Student: The target is an Extensin-like C-terminal domain-containing protein from Roseobacteraceae, possibly a single domain: MPGKLRGCGVKNAIRLREVAGVTLSQPSVMECGTAKALKKWVENGLKPAVGRTGGGVSSLTIYGHYVCRTRNHRKGAKISEHGKGKAIDIGAIKLQNGQSLSVLKDWNKRREGRILKKAHRAACGPFGTVLGPDADKYHKDHFHFDTARHRSGSYCR

The starting minibinder has 72 residues: MENITLEINGRTYTVAEILRMPKGTVLIGELDGDDLVLRIDKDGDLHVHPLDETPAARRVARRVQREADRLQ

Modelled complex:
């Protein structure tokens, strides 16, 4: 799926609505390889981290996925992994009982924060870049996972 | 022309006022009874998401996002 701007576009694009029984709050466009990484993380990381809390995982609240847009005629030095379908931003984990574990609100809470930190840590491996609230001030409200390749393995903060 | 305003910590802000906040600002705002997460990224772009995902909150978040996009 080619993008409107140079350097944008998604190879082998899919529009994902659900992964391993967990719904996405919005249909999310991504490269097939990114969807595979997300599936591995949901099955082997997210679900174990949540366990039976709140009845288990129901949904992921998606804050970002594929985007290719004009930025007030500015040219960025790099197209983000979102413009290549290699990234997904997750703002919350929704539980079967209706409770949400919000990255912004709950990261520093004792019980909820432990679950979020475990889920975040488990993305390291399936994804090449894993960022969250402790990475910088721009990630205080979400997890950023992407499938970019790094020479020394996954970059996780 | 719509004047979209949000309540943040008991004070009312327009989207234009929020867009003038420093890069890296993250706040919770309220509109029409729905809490929204507001984040200004490293490029100065505003991102708006429901704090708790419901169809109603998503519609409100999208409305604020469209206003932010129009003002930039």
């Amino acid at each position: 799926m080619p993008g409107k701007l140079r350097g944008c576009g998604v190879k082998n694009a899919i529009r994902l609505r659900e992964v391993a029984g967990v719904t996405l709050s919005q249909p999310s466009v991504m490269e097939c390889g990114t969807a595979k990484a997300l599936k591995k993380w949901v099955e082997n990381g997210l679900k174990p981290a949540v366990g039976r809390t709140g009845g288990g995982v129901s949904s992921l609240t998606i804050y970002g996925h594929y985007v290719c847009r004009t930025r007030n005629h500015r040219k960025g030095a790099k197209i983000s992994e979102h413009g290549k379908g290699k990234a997904i931003d997750i703002g919350a984990i929704k539980l079967q009982n209706g409770q949400s574990l919000s990255v912004l609100k709950d990261w520093n809470k004792r019980r909820e924060g432990r679950i979020l930190k475990k889920a975040h840590r488990a993305a390291c491996g399936p994804f090449g870049t894993v960022l969250g609230p402790d990475a910088d001030k721009y990630h205080k409200d979400h997890f950023h996972f992407d499938t970019a390749r790094h020479r020394s393995g996954s970059y996780c903060r | 022309m719509e004047n979209i305003t949000l309540e943040i910590n008991g004070r009312t802000y327009t989207v234009a006022e929020i867009l003038r906040m420093p890069k890296g600002t993250v706040l919770i705002g309220e509109l029409d009874g729905d809490d929204l997460v507001l984040r200004i990224d490293k490029d100065g772009d505003l991102h708006v998401h429901p704090l708790d995902e419901t169809p109603a909150a998503r519609r409100v978040a999208r409305r604020v996002q469209r206003e932010a996009d129009r003002l930039q």

How does it sit?

Tutor: All structures and binding effects here are computed, not measured. Binder strand residues Val26, Ile28 and Val37 gather around target Leu104, while binder Arg39 forms a salt bridge with target Asp141. Binder Asp45 and Asp69 pair with target arginines.

Student: Binder Arg58, in helix 2, grazes target Ser25 and Gln26. Is Arg58 to Gln worth it?

Tutor: Not for binding; no change is expected. Gln58 makes no lasting contact, suggesting those light touches add little.

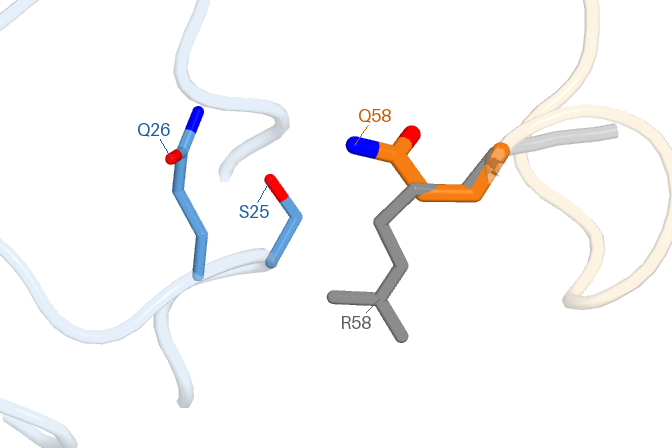
Arg58 to Gln near target Ser25 and Gln26, with the old side chain gray, the new orange and target residues blue. Each close-up shows one of several predicted models, with close polar atoms joined by dashes; the description keeps to bonds found in a majority of the models.

Student: Binder His49, in strand 5, lies against target Tyr63 and hydrogen-bonds to its backbone; loop residue Leu51 meets target Lys105. Should His49 to Met with Leu51 to Tyr improve things?

Tutor: No, expect a steep decline. No reliable bound arrangement emerges. Losing the hydrogen bond or crowding the loop could be responsible.

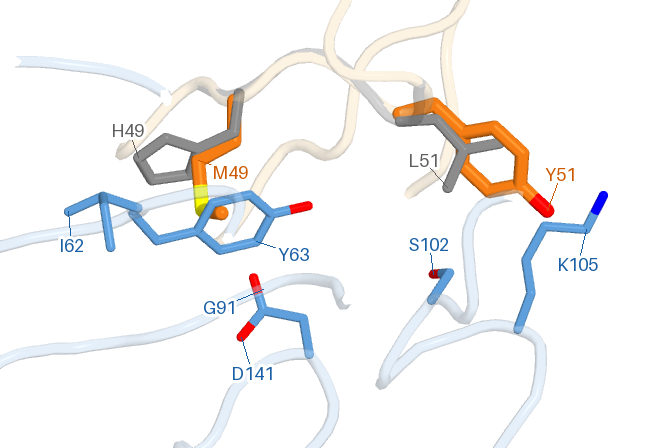
His49 to Met and Leu51 to Tyr, overlaid on the parent's pose near target Tyr63 and Lys105.

Student: Binder Gly24, in strand 3, brushes target Lys137 and Tyr138; Val37, in strand 4, contacts target Leu104 and Asp141. Does Gly24 to Ala with Val37 to Tyr compromise recognition?

Tutor: Yes, severely, by prediction. The binder's placement becomes uncertain. Tyrosine may overfill valine's space, though neither substitution is isolated.

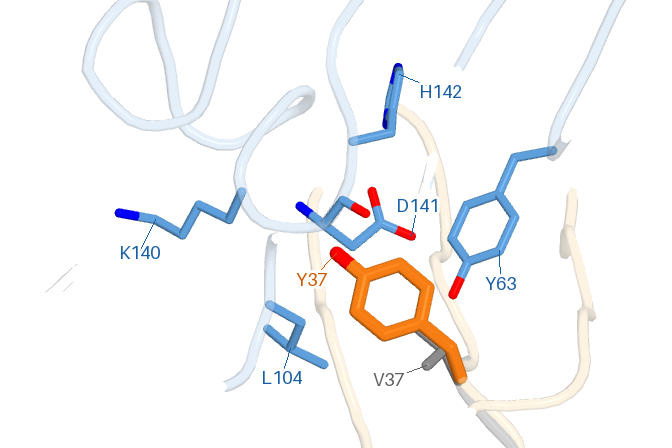
Val37 to Tyr, overlaid on the parent's pose near target Leu104 and Asp141.

Student: Binder Asp69, in helix 2, salt-bridges target Arg69. Where does Asp69 to Arg stand against the parent sequence, our best so far?

Tutor: About level in predicted binding. That bridge disappears, as does binder Asp45's with target Arg71, so both seem dispensable.

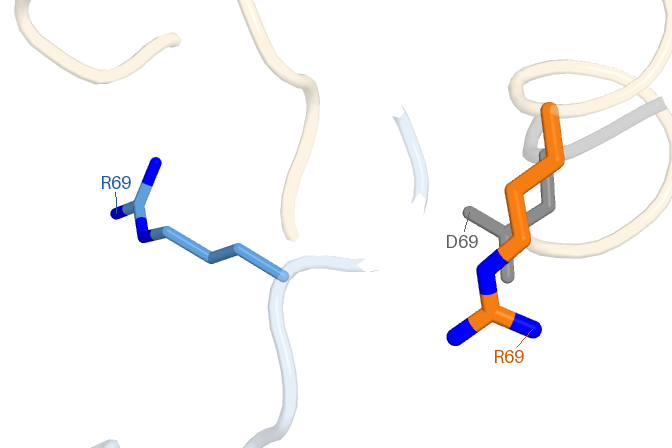
Binder Asp69 to Arg near target Arg69.

Student: Binder Asp41, in strand 4, skims target Tyr138, and Leu51 rests on target Lys105. Would Asp41 to Ile with Leu51 to His raise or lower binding?

Tutor: Lower it sharply, the predictions say, leaving no dependable placement. Both trials replacing Leu51 fare badly, hinting that leucine matters, but each includes another substitution.

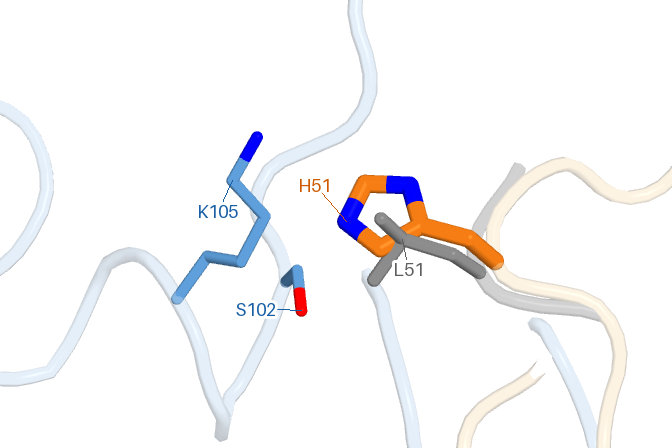
Leu51 to His, overlaid on the parent's pose near target Ser102 and Lys105.

Student: Binder His49 holds target Tyr63, and terminal Gln72 just reaches target Asn72. Is His49 to Leu with Gln72 to Leu tighter or looser?

Tutor: Tighter, as modelled, and this becomes the parent sequence. Leu49 still meets target Tyr63, while Leu72 has no stable partner. New hydrogen bonds join binder Pro50's backbone to target Tyr63, binder Glu53 to target Ser25, and binder Arg58 to target Ile62's backbone. Strand 5 may settle better, though neither substitution alone can be credited.

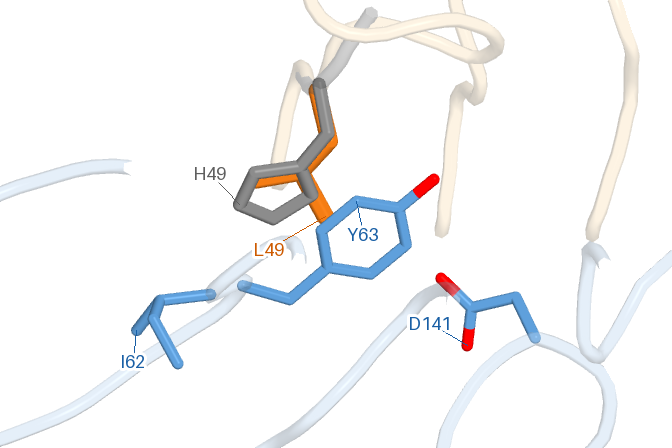
His49 to Leu near target Ile62, Tyr63 and Asp141.

Student: In a binder loop, Asp52 grazes target Lys94 and Ser100. Neighbouring Glu53 touches target Thr61 and hydrogen-bonds to target Ser25 and Lys94. Is Asp52 to Gly with Glu53 to Asp worthwhile?

Tutor: Not for binding; no change is predicted, so the parent stays. Asp53 hydrogen-bonds to target Thr61, perhaps offsetting the lost bonds, including binder Arg58's to target Ile62.

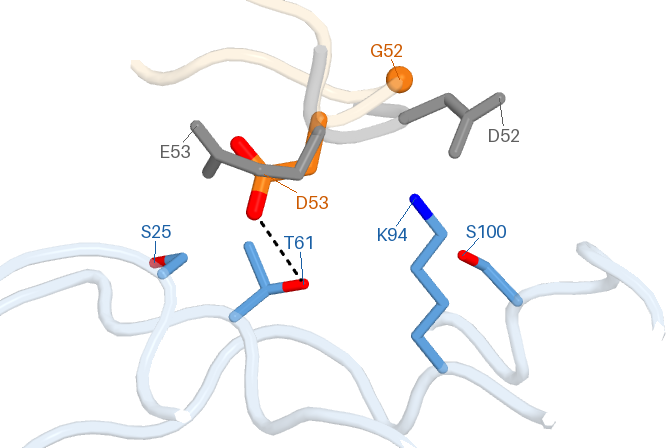
Asp52 to Gly and Glu53 to Asp near target Ser25, Thr61, Lys94 and Ser100.

Student: Binder Ile40, in strand 4, lightly touches target Tyr138; Asp45, in strand 5, now only brushes target Arg69. Should Ile40 to Glu with Asp45 to Gln help?

Tutor: No, expect a large decline, with no trustworthy bound structure. Such faint contacts don't explain it; a charge replacing isoleucine might disturb the binder's fold.

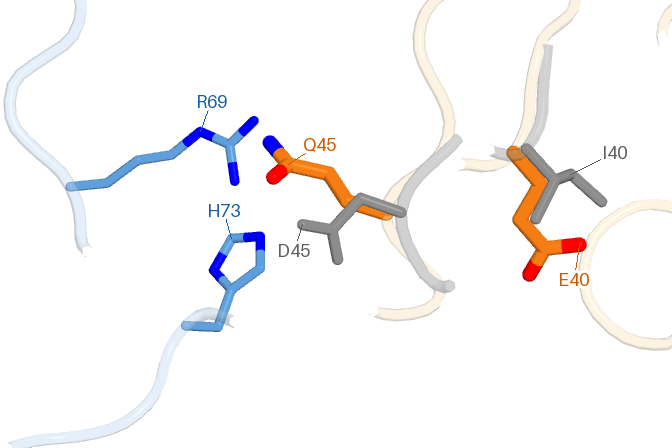
Ile40 to Glu and Asp45 to Gln, overlaid on the parent's pose near target Arg69 and His73.

Student: Binder Leu49 sits against target Tyr63. Does Leu49 to Asn compromise recognition?

Tutor: No, predicted recognition improves greatly, and Asn49 joins the parent sequence. It keeps that contact. Binder Arg39 gains a hydrogen bond to target Tyr138's backbone, while target Gln26 gains packing from binder Arg58 and a hydrogen bond from binder Arg62. A compact polar side chain may let the surrounding interface close up.

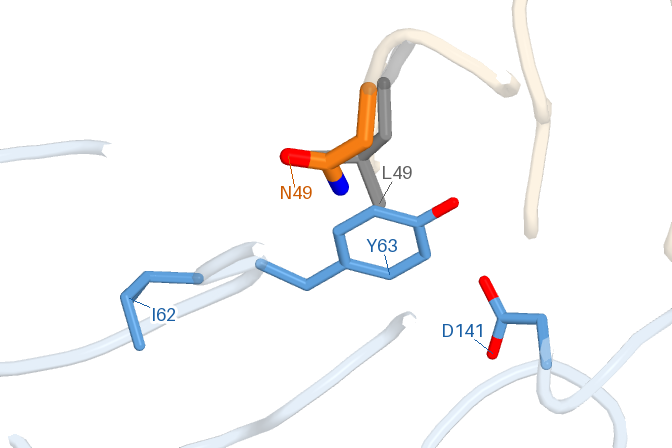
Leu49 to Asn near target Ile62, Tyr63 and Asp141.

Student: Binder Glu30, in strand 3, has no persistent target contact. Where does Glu30 to Lys stand?

Tutor: Level with the parent in predicted binding. Lysine finds no partner either, probably why reversing the charge is tolerated.

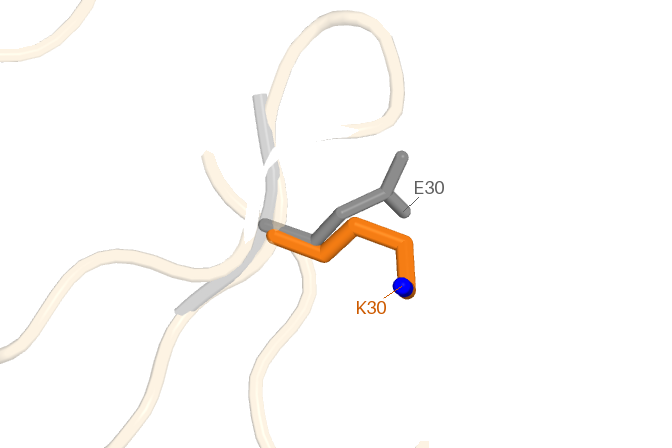
Glu30 to Lys, with no target residue close enough to draw.

Student: Binder Asp52 skims target Ser100, and Leu72 lacks a regular partner. Would Asp52 to Glu with Leu72 to Gln raise or lower binding?

Tutor: Neither is expected. Glu52 still skims that serine, Gln72 brushes target Arg71, and binder Ile28 loses contact with target Lys105. Leucine at the binder's tail appears unnecessary.

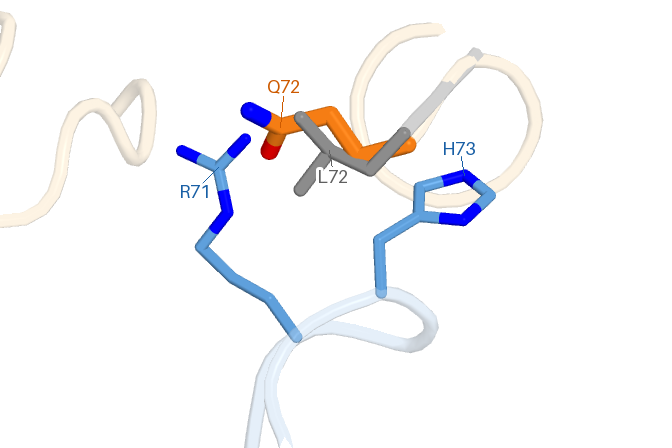
Leu72 to Gln near target Arg71 and His73.

Student: Binder Glu7, in strand 1, makes no lasting target contact, and Asp52 grazes target Ser100. Is Glu7 to Val with Asp52 to Glu tighter or looser?

Tutor: Neither; computed affinity roughly matches the parent's. Contacts at both positions are unchanged, suggesting they are peripheral. Binder Leu72 picks up target Arg71, while binder Ile28 leaves target Lys105.

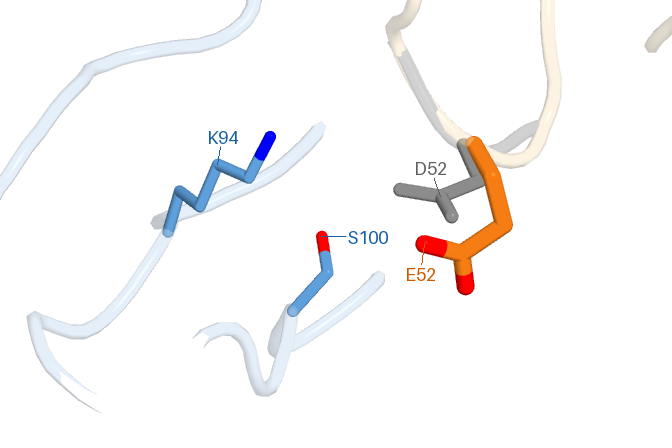
Asp52 to Glu near target Lys94 and Ser100.

Student: Binder Asn49 leans on target Tyr63. Is Asn49 to Met worth it?

Tutor: Probably not; binding is predicted to fall steeply. Methionine touches the same tyrosine, so contacts alone don't explain this. Its longer, nonpolar chain may fit poorly, consistent with asparagine beating leucine.

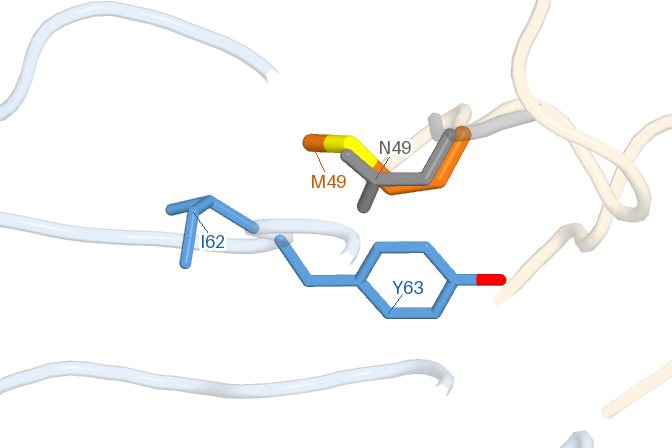
Asn49 to Met near target Ile62 and Tyr63.

Student: Binder Asp52 only just reaches target Ser100. Should Asp52 to Trp improve the binder?

Tutor: No, expect no meaningful change. Tryptophan lies more fully against that serine, but binder Ile28 loses target Lys105 and binder Glu53 loses its backbone bond to target Lys94. These effects may cancel.

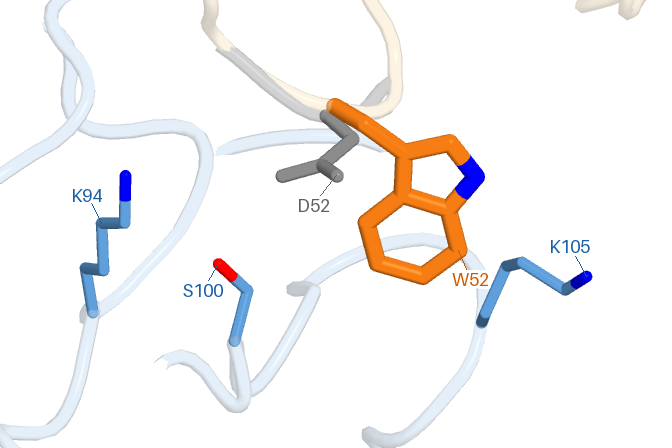
Asp52 to Trp near target Lys94, Ser100 and Lys105.

Student: Binder loop residue Lys42 rests against target Tyr138, and Asp52 brushes target Ser100. Does Lys42 to Glu with Asp52 to Glu compromise recognition?

Tutor: No, predicted recognition is essentially unaffected. Both contacts persist, suggesting the tyrosine accepts either charge beside it.

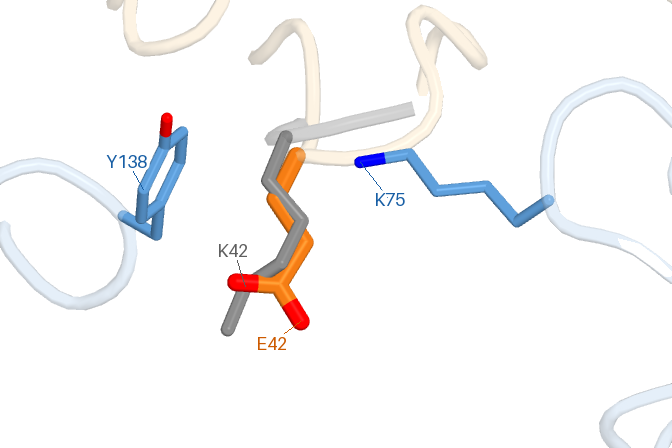
Lys42 to Glu near target Lys75 and Tyr138.

Student: Binder Lys42 meets target Tyr138, while Glu53 engages target Ser25, Thr61 and Lys94. Where does Lys42 to Phe with Glu53 to Ile stand?

Tutor: Far behind the parent in predicted binding. Phe42 retains the tyrosine, but Ile53 keeps only the threonine. Binder Arg58 and Arg62 lose their hold on target Gln26, and Arg58 its bond to target Ile62, although binder Lys23 gains a backbone bond to target Lys137. Isoleucine's side chain cannot hydrogen-bond, which may unsettle this polar patch, but phenylalanine could contribute.

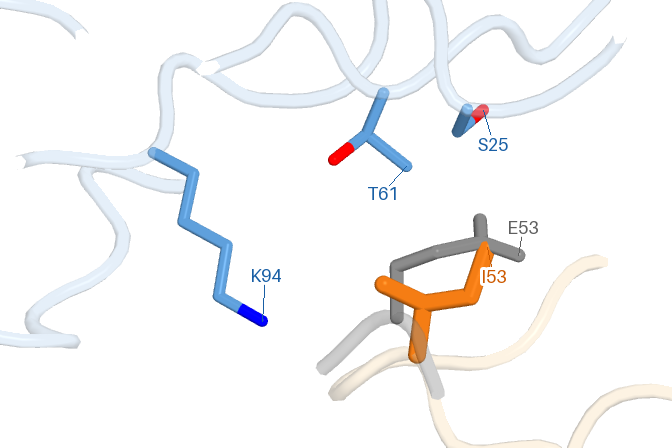
Glu53 to Ile near target Ser25, Thr61 and Lys94.

Student: Which design is best overall?

Tutor: The one carrying His49 to Asn and Gln72 to Leu, predicted to bind far better than the start, with a confidently modelled interface: MENITLEINGRTYTVAEILRMPKGTVLIGELDGDDLVLRIDKDGDLHVNPLDETPAARRVARRVQREADRLL

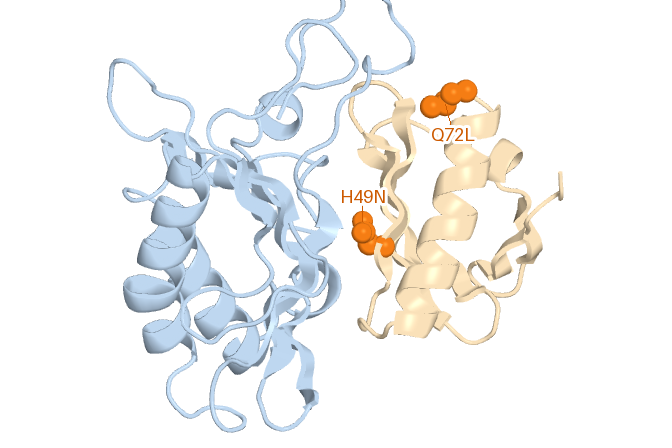
The final complex, target pale blue and binder pale orange, with binder Asn49 and Leu72 as orange spheres.

Student: What does this target want from a binder?

Tutor: The predictions favor compact, polar asparagine at binder position 49, against target Tyr63. The favored design keeps aliphatic Val26, Ile28, Val37 and Leu51 around target Leu104 and Lys105, and Arg39 paired with target Asp141. A hydrogen-bonding acid at binder position 53 suits the patch around target Ser25 and Thr61, while binder Arg58 and Arg62 engage target Gln26.

Binder positions 7, 30, 52, 69 and 72 look tolerant. The predictions argue clearly against methionine at 49 and, more tentatively because these came in pairs, against rings at 37 or 51, charge at 40, and a hydrophobic side chain at 53.